# Mutating a nanobody against an oxidized purine nucleoside triphosphate hydrolase

The target is an oxidized purine nucleoside triphosphate hydrolase from Actinomycetes, an enzyme of a kind that clears damaged nucleotides from the cell. Its site combines hydrophobic side chains on strands, a glycine-rich loop and scattered charges. All structures and binding outcomes here are computed, and none has been tested experimentally.

Target sequence: MTFTPVSLCLLTRTAADGRREVLLGRKKRGFGVGKVVGPGGHVESGESAAEAAARETTEETGLAVAVGDLRAAANVTFRFPAKPAWDMRVAVFTGERFAGEARETEELAPRWYPVDALPIDEMWSDNRLWLPQVLEGRRLDAAFVFAEDGETVAESHVAIVAEDWAE

Starting nanobody: EVQLVESGGGLVQPGGSLRLSCAASGRTFSRAFIGWFRQAPGQEREFVALIAPDGSEADYSDSAKGRFTISRDNAKNTVYLQMNSLKPEDTGVYFCAAILTIRYPGDYWGQGTQVTVSS

Predicted starting complex, target first:
Amino acid sequence: MTFTPVSLCLLTRTAADGRREVLLGRKKRGFGVGKVVGPGGHVESGESAAEAAARETTEETGLAVAVGDLRAAANVTFRFPAKPAWDMRVAVFTGERFAGEARETEELAPRWYPVDALPIDEMWSDNRLWLPQVLEGRRLDAAFVFAEDGETVAESHVAIVAEDWAE
Amino acid sequence: EVQLVESGGGLVQPGGSLRLSCAASGRTFSRAFIGWFRQAPGQEREFVALIAPDGSEADYSDSAKGRFTISRDNAKNTVYLQMNSLKPEDTGVYFCAAILTIRYPGDYWGQGTQVTVSS
Repeated sequence: MTFTPVSLCLLTRTAADGRREVLLGRKKRGFGVGKVVGPGGHVESGESAAEAAARETTEETGLAVAVGDLRAAANVTFRFPAKPAWDMRVAVFTGERFAGEARETEELAPRWYPVDALPIDEMWSDNRLWLPQVLEGRRLDAAFVFAEDGETVAESHVAIVAEDWAE
Repeated sequence: EVQLVESGGGLVQPGGSLRLSCAASGRTFSRAFIGWFRQAPGQEREFVALIAPDGSEADYSDSAKGRFTISRDNAKNTVYLQMNSLKPEDTGVYFCAAILTIRYPGDYWGQGTQVTVSS
């Protein structure tokens, strides 16, 4: 009955043509190779969710992000009744301040995507139900229950939360 | 903070068997999925097998089904891959990985062990 604690970091910028972009990347190794995801990963013992978001971003993309520049944006719970060990709780952060250039690592091939043209068909199926709202600046809680295939959303709940929400 | 060391690779004739071991250390081993992946020369690293933290479920690639068996012994912090009916196309470096999130980056990887299937 344990949720794996995960952090996700969604860095945004304004491109030269004025479009807002988010940093995502193609997962290069492990389970789910080829899916487009944000930088992130497991929250280690003794670190905060925000600290994990910053650390994973640097490890996977090379960008430097200060914890104080991240804003909590969502808590998303995933349940897999057919594979309960997959259950995870994801703390989602956004940020607009960072240093350096995103680079490909062994874990992730980063790329900037327009926020109004997200690669939804290349992402996990739940993202279409919550990611656009987060990138529009909404704070939300979401919960998803997956079918036996571990990929199809069987049940979903997405709720906008008050401004004093905390992760 | 998982460290992984593979062993058991070697040279074997087609039709033969090998048993790979992945010895793990670190605080999160008992909560991690452990997977085996392989990489043939000039190819991308590919999924072979995955075992749940408590050992209750295993998943296999199509090429591994029926020939390979993954198992884990949590008392010894070790995961095994029994490979039977080996074929030349099974040749490659076999890596074990501790997969904590399933969907997101940040997995831990061993250095790999060479498996060569050749007459």

Numbering is sequential along each chain and follows no antibody scheme. The nanobody's CDR3 lies against the target strands carrying Val6, Leu8 and Met88, while CDR1 and CDR2 approach target Lys83, Ala85 and Trp86. Mutations are always in the nanobody, and each mutant is compared with the parent, the best design so far.

## 1. Positions 104 and 105

With tyrosine 104 to valine and proline 105 to threonine, the mutant scores far below the parent. It has no reliably modelled pose. In the parent's CDR3, Tyr104 lies against target Val6, Leu8 and Met88, and Pro105 against target Val37 and Glu60. Valine may be too short to replace the ring, though the proline's loss could also contribute.

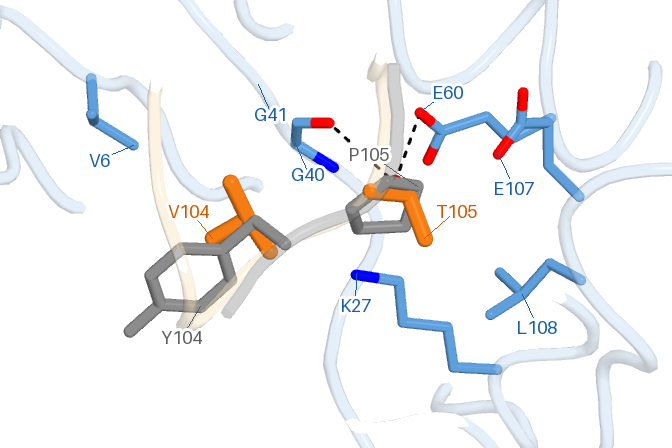
Tyrosine 104 to valine and proline 105 to threonine near target Val6, Lys27 and Glu60, with old side chains gray, new ones orange and target residues blue. Each close-up shows one of several predicted models, with close polar atoms joined by dashes; some don't hold up in repeat predictions, and the text doesn't count them.

## 2. Positions 103 and 107

Arginine 103 to tyrosine with aspartate 107 to glutamine gives a much poorer predicted binder. Its placement is uncertain. The parent's CDR3 forms salt bridges from Arg103 to target Asp126 and from Asp107 to target Lys27, and neutral replacements cannot supply either. Arg103 also rests against target Met88, Trp124 and Phe146.

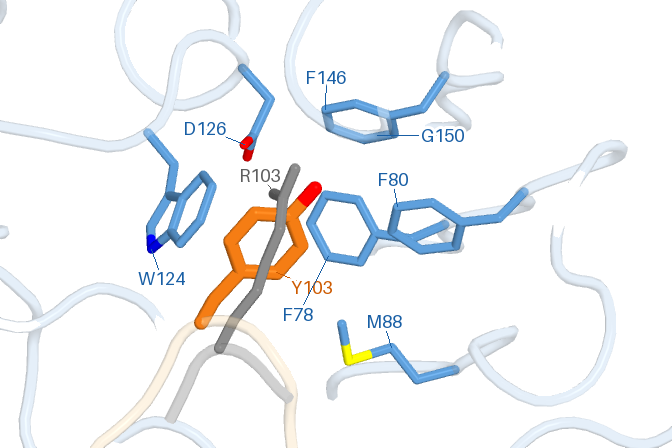
Arginine 103 to tyrosine, with target Met88, Trp124, Asp126 and Phe146.

## 3. Positions 101 and 108

The CDR3 pair threonine 101 to leucine and tyrosine 108 to asparagine is greatly inferior by the score. No dependable complex emerges. The parent's Thr101 fits against target Val6, Gly41 and His42, and its Tyr108 hydrogen-bonds to target Glu44. Leucine may crowd the first site, or asparagine may fall short of the second.

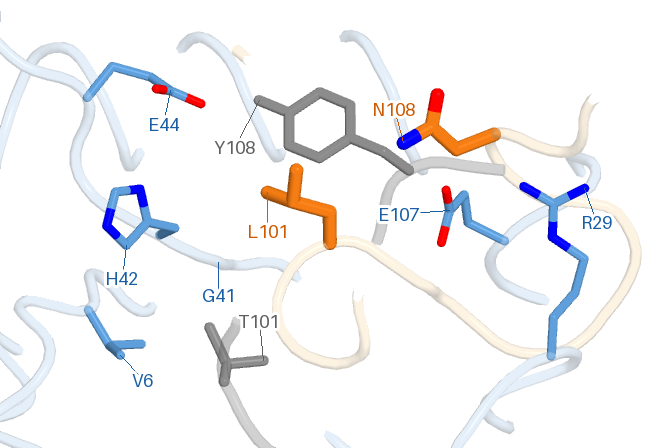
Threonine 101 to leucine and tyrosine 108 to asparagine, overlaid on the parent's pose near target Val6, His42 and Glu44.

## 4. Positions 57 and 102

Glutamate 57 to proline and isoleucine 102 to tryptophan together score far below the parent. The binding mode is unresolved. Proline removes CDR2's charge pairing from position 57 to target Lys83 and restricts the backbone. In CDR3, tryptophan may be too bulky where isoleucine nestles against target Phe31 and Trp86.

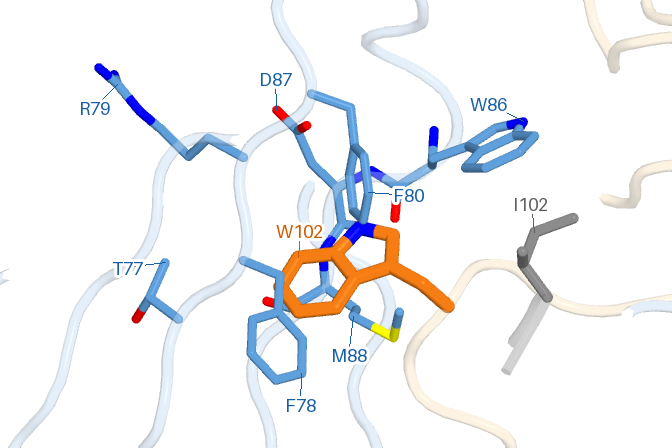
Isoleucine 102 to tryptophan, superposed on the parent's pose beside target Phe80, Trp86 and Met88.

## 5. Positions 103 and 107

A much poorer predicted binder results from arginine 103 to asparagine with aspartate 107 to proline. It cannot be placed with confidence. As in mutant 2, the charges facing target Asp126 and Lys27 are both removed. Failure with different replacements suggests that at least one original residue matters.

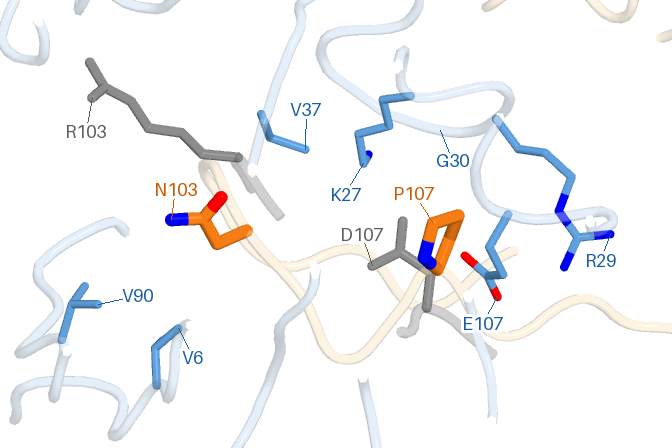
Arginine 103 to asparagine and aspartate 107 to proline, overlaid on the parent's pose near target Val6, Lys27 and Val90.

## 6. Positions 103 and 104

Arginine 103 to proline with tyrosine 104 to tryptophan is far inferior by the score. Its pose is unreliable. Proline has neither the reach nor the charge to pair with target Asp126, and tryptophan brings a larger ring to the space by target Val6 and Leu8. Either could be responsible.

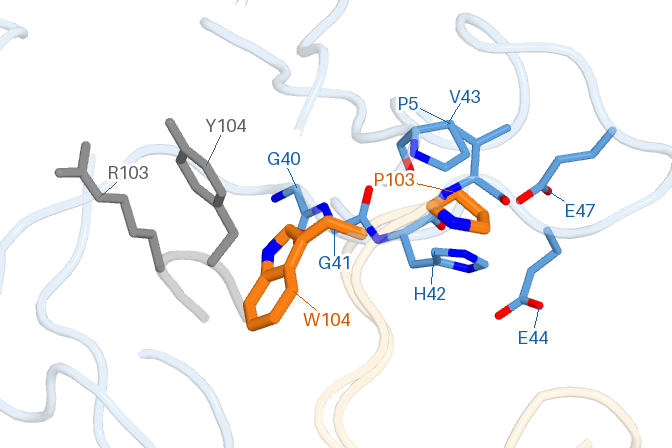
Arginine 103 to proline and tyrosine 104 to tryptophan, set on the parent's pose near target Gly40, Gly41 and His42.

## 7. Positions 31 and 33

In CDR1, arginine 31 to asparagine and phenylalanine 33 to glutamine score about level with the parent. Position 31 makes no persistent contact before or after. Gln33 gives up phenylalanine's contact with target Trp86, but stays against target Ala85 and hydrogen-bonds to its backbone, which may compensate.

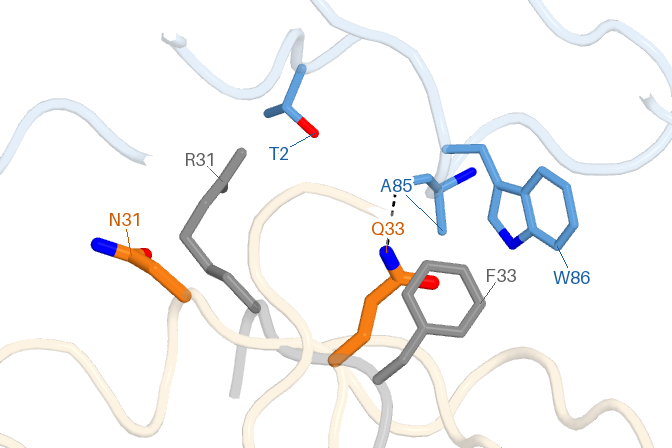
Arginine 31 to asparagine and phenylalanine 33 to glutamine, with target Thr2, Ala85 and Trp86.

## 8. Positions 104 and 107

Tyrosine 104 to glutamate with aspartate 107 to glycine makes a far poorer predicted binder. No trustworthy pose is found. Glutamate would put a charge among target Val6, Leu8 and Met88, where shedding water is probably costly, and glycine has no side chain to offer target Lys27.

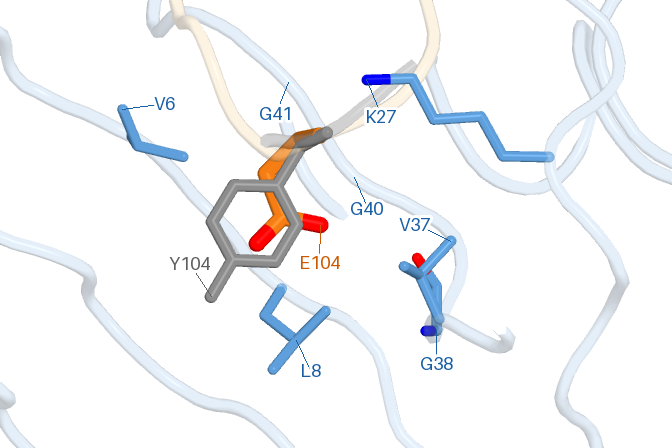
Tyrosine 104 to glutamate among target Val6, Leu8, Lys27 and Val37.

## 9. Positions 57 and 107

Glutamate 57 to glutamine with aspartate 107 to glutamate scores above the parent. Gln57 loses the salt bridge to target Lys83 but stays against it, and now also meets target Ala85 and hydrogen-bonds to its backbone. The nanobody's Glu107 keeps the bridge to target Lys27, despite lying near the like charge of the target's own Glu107. Nanobody Tyr104 gains contact with target Val37.

The new contacts may outweigh the lost charge pair, though neither mutation can be credited alone. Both are carried forward in the new parent.

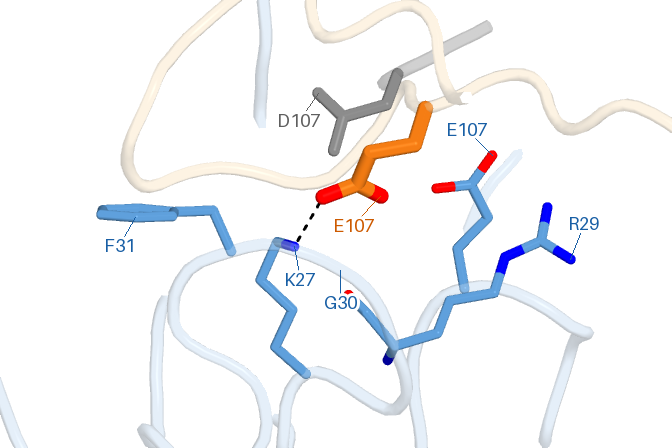
Aspartate 107 to glutamate beside target Lys27, Arg29 and Glu107.

## 10. Positions 50 and 106

Leucine 50 to phenylalanine and glycine 106 to alanine leave the mutant far inferior by the score. In CDR2, Phe50 fails to keep leucine's contact with target Trp86. In CDR3, Ala106 loses glycine's backbone hydrogen bond to target Glu107 and only grazes target Gly40, Gly41, Glu56 and Glu60. Nanobody Phe47 and Pro105 also part from target Phe31 and Glu107, respectively, suggesting a wider disturbance of the fit.

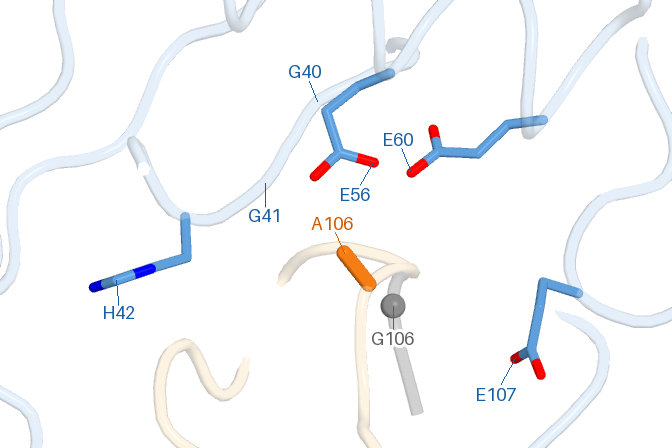
Glycine 106 to alanine near target Gly40, Glu56, Glu60 and Glu107.

## 11. Positions 33 and 106

The mutant with phenylalanine 33 to asparagine and glycine 106 to asparagine is a poorer predicted binder. Asn33 only brushes target Ala85 and Trp86. Asn106 settles against target Gly41 and His42, hydrogen-bonding to the His42 backbone and to target Glu56. These gains apparently do not repay the weaker CDR1 contact, the lost bond to target Glu107, or both.

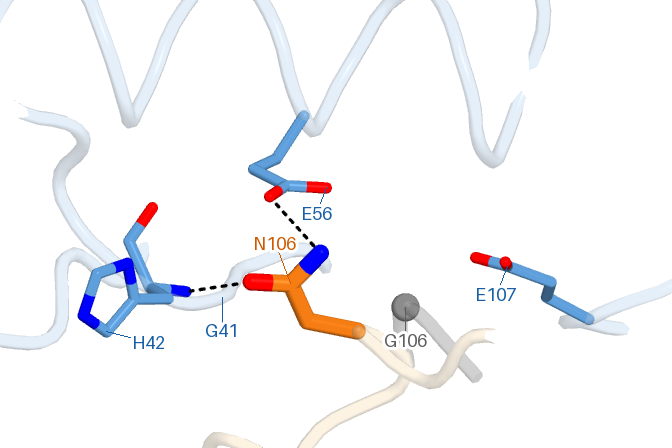
Glycine 106 to asparagine with target Gly41, His42, Glu56 and Glu107.

## 12. Positions 59 and 102

Aspartate 59 to glycine with isoleucine 102 to proline scores well below the parent. The complex is left undefined. Glycine removes CDR2's remaining salt bridge to target Lys83, while proline may bend CDR3 where isoleucine meets target Phe31 and Trp86.

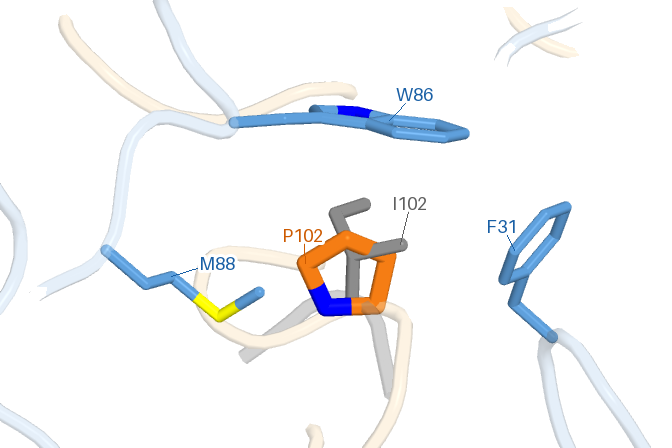
Isoleucine 102 to proline beside target Phe31, Trp86 and Met88.

## 13. Positions 33 and 105

Phenylalanine 33 to leucine and proline 105 to alanine leave the score essentially unchanged. Leu33 preserves the contacts with target Ala85 and Trp86. Ala105 keeps target Glu60, loses target Val37 and Glu107, and forms a main-chain hydrogen bond with target Gly40. Nanobody Tyr104 trades target Val37 for Gly40, and Gln57 loses its bond to target Ala85. Gains and losses seem to balance, so the proline appears replaceable.

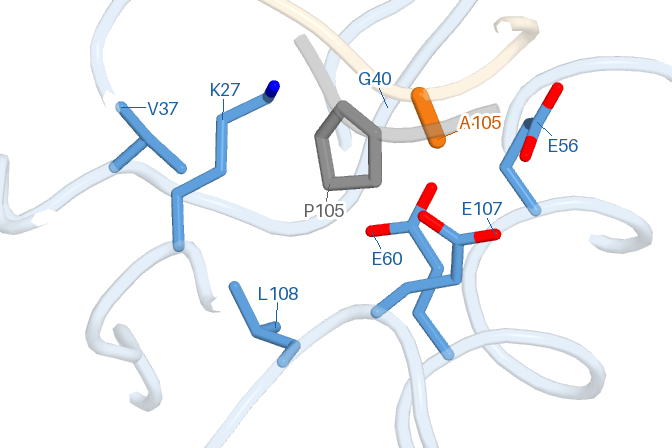
Proline 105 to alanine near target Val37, Gly40, Glu60 and Glu107.

## 14. Positions 102 and 103

Isoleucine 102 to valine with arginine 103 to asparagine yields a much poorer predicted binder. Its orientation is uncertain. Valine only trims the side chain facing target Phe31 and Trp86, whereas asparagine removes the reach and charge that serve target Asp126. The arginine's loss is the likelier cause, although it is not isolated.

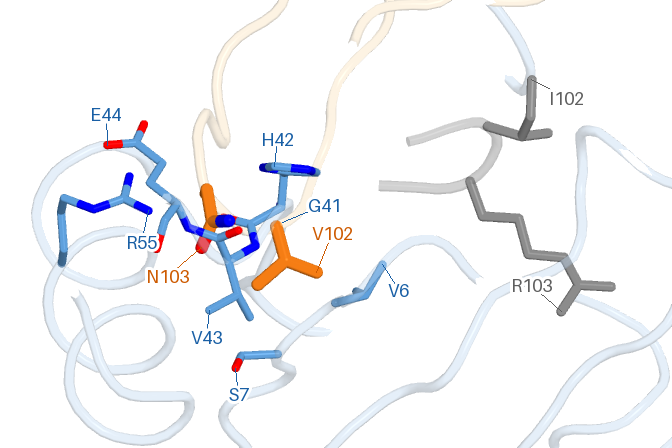
Isoleucine 102 to valine and arginine 103 to asparagine, overlaid on the parent's pose near target Val6, His42 and Glu44.

## 15. Positions 59 and 107

Aspartate 59 to tyrosine, combined with the reversion of glutamate 107 to aspartate, is inferior by the score. Tyr59 touches target Lys83 without a salt bridge, while Asp107 still pairs with target Lys27. Nanobody Arg103 gains a hydrogen bond to the backbone of target Gly150, but Gln57, Tyr104 and Pro105 lose touch with target Lys83, Val37 and Glu107, respectively. Leaving Lys83 without an acidic partner plausibly hurts, though the shorter acid may share the blame.

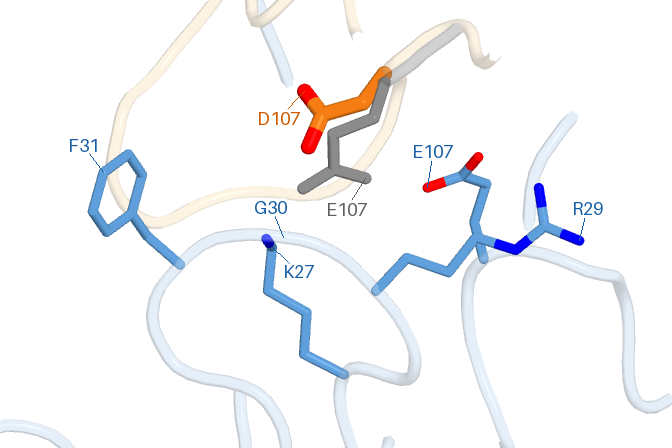
Glutamate 107 to aspartate beside target Lys27, Arg29 and Glu107.

## 16. Positions 31 and 104

Arginine 31 to histidine with tyrosine 104 to phenylalanine is a comparable predicted binder. His31 loses a hydrogen bond that arginine makes to target Ser45 in this parent. Phe104 retains target Val6, Leu8 and Met88 and exchanges Val37 for Gly40 and Val90, while nanobody Glu107 gains a backbone hydrogen bond with target Arg29. The ring at 104 seems to matter more than its hydroxyl.

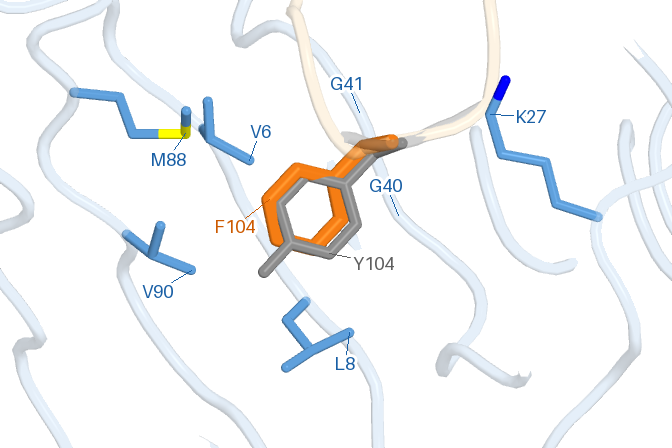
Tyrosine 104 to phenylalanine among target Val6, Leu8, Met88 and Val90.

## 17. Positions 33 and 100

Phenylalanine 33 to methionine with leucine 100 to tyrosine gives a better predicted binder. Flexible, nonpolar Met33 maintains the contacts with target Ala85 and Trp86. In CDR3, Tyr100 lies against target His42, as leucine does, and adds a backbone hydrogen bond to target Thr4. Nanobody Ile102 now also reaches target Phe80. A better-seated CDR3 may explain the gain, but the two mutations are not separated. Both pass into the new parent.

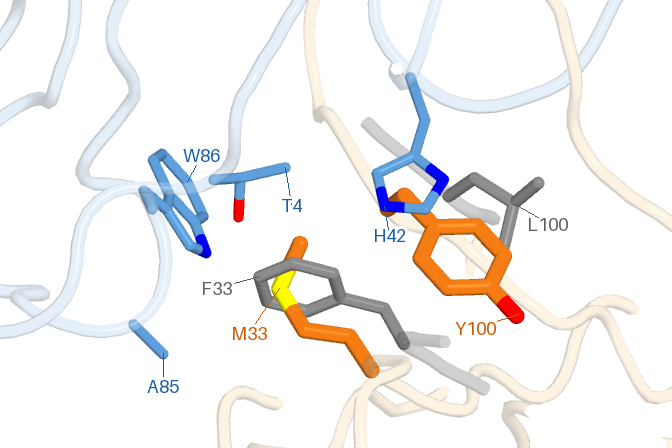
Phenylalanine 33 to methionine and leucine 100 to tyrosine, with target Thr4, His42, Ala85 and Trp86.

## 18. Positions 50 and 106

Leucine 50 to valine and glycine 106 to glutamine score below the parent. The shorter Val50 keeps target Phe31 but loses Trp86. Gln106 hydrogen-bonds to target Glu44 and Glu56 in place of glycine's backbone bond to target Glu107. Nanobody Phe37 leaves target Phe31, and Gln57 moves its hydrogen bond from the backbone of target Ala85 to that of Ala82. Once more, new polar contacts at 106 do not rescue the mutant.

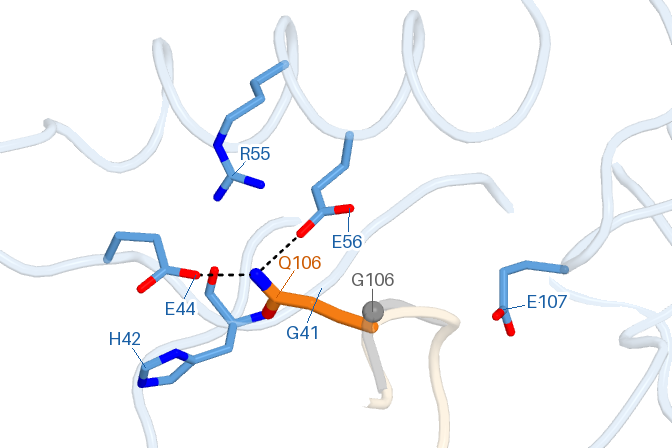
Glycine 106 to glutamine near target His42, Glu44, Glu56 and Glu107.

## The final design

The best design is mutant 17, which carries phenylalanine 33 to methionine, glutamate 57 to glutamine, leucine 100 to tyrosine and aspartate 107 to glutamate. It scores far above the starting nanobody, and its modelled interface is moderately confident.

Final nanobody: EVQLVESGGGLVQPGGSLRLSCAASGRTFSRAMIGWFRQAPGQEREFVALIAPDGSQADYSDSAKGRFTISRDNAKNTVYLQMNSLKPEDTGVYFCAAIYTIRYPGEYWGQGTQVTVSS

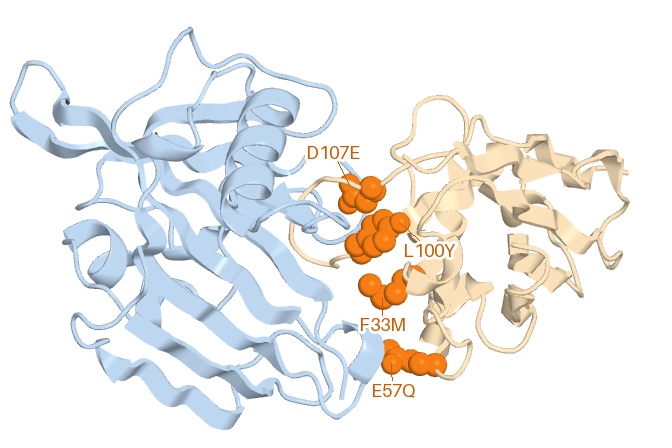
The whole final complex, with the target pale blue, the nanobody pale orange and side chains that differ from the start as orange spheres.

## What the target wants from a binder

Since mutations come in pairs, preferences at single positions are inferences. The predictions favor a CDR3 with isoleucine at 102 against target Phe31, Phe80 and Trp86, arginine at 103 reaching past target Met88 and Trp124 to Asp126, and tyrosine or phenylalanine at 104 against target Val6 and Leu8. They also favor tyrosine at 100 beside target His42, threonine at 101, glycine at 106 and an acid at 107 for target Lys27, with glutamate in the best design.

Outside CDR3, they favor leucine at 50 against target Phe31 and Trp86, glutamine at 57 beside target Ala85, and aspartate at 59 for target Lys83. Position 33 is methionine in the best design but tolerates phenylalanine, leucine or glutamine. Position 31 appears permissive, and 105 accepts alanine as well as proline.

The predictions argue against replacing Arg103 or Ile102, removing the acids at 59 and 107, putting a small, charged or oversized residue at 104, or adding a side chain at 106, even one that makes new hydrogen bonds.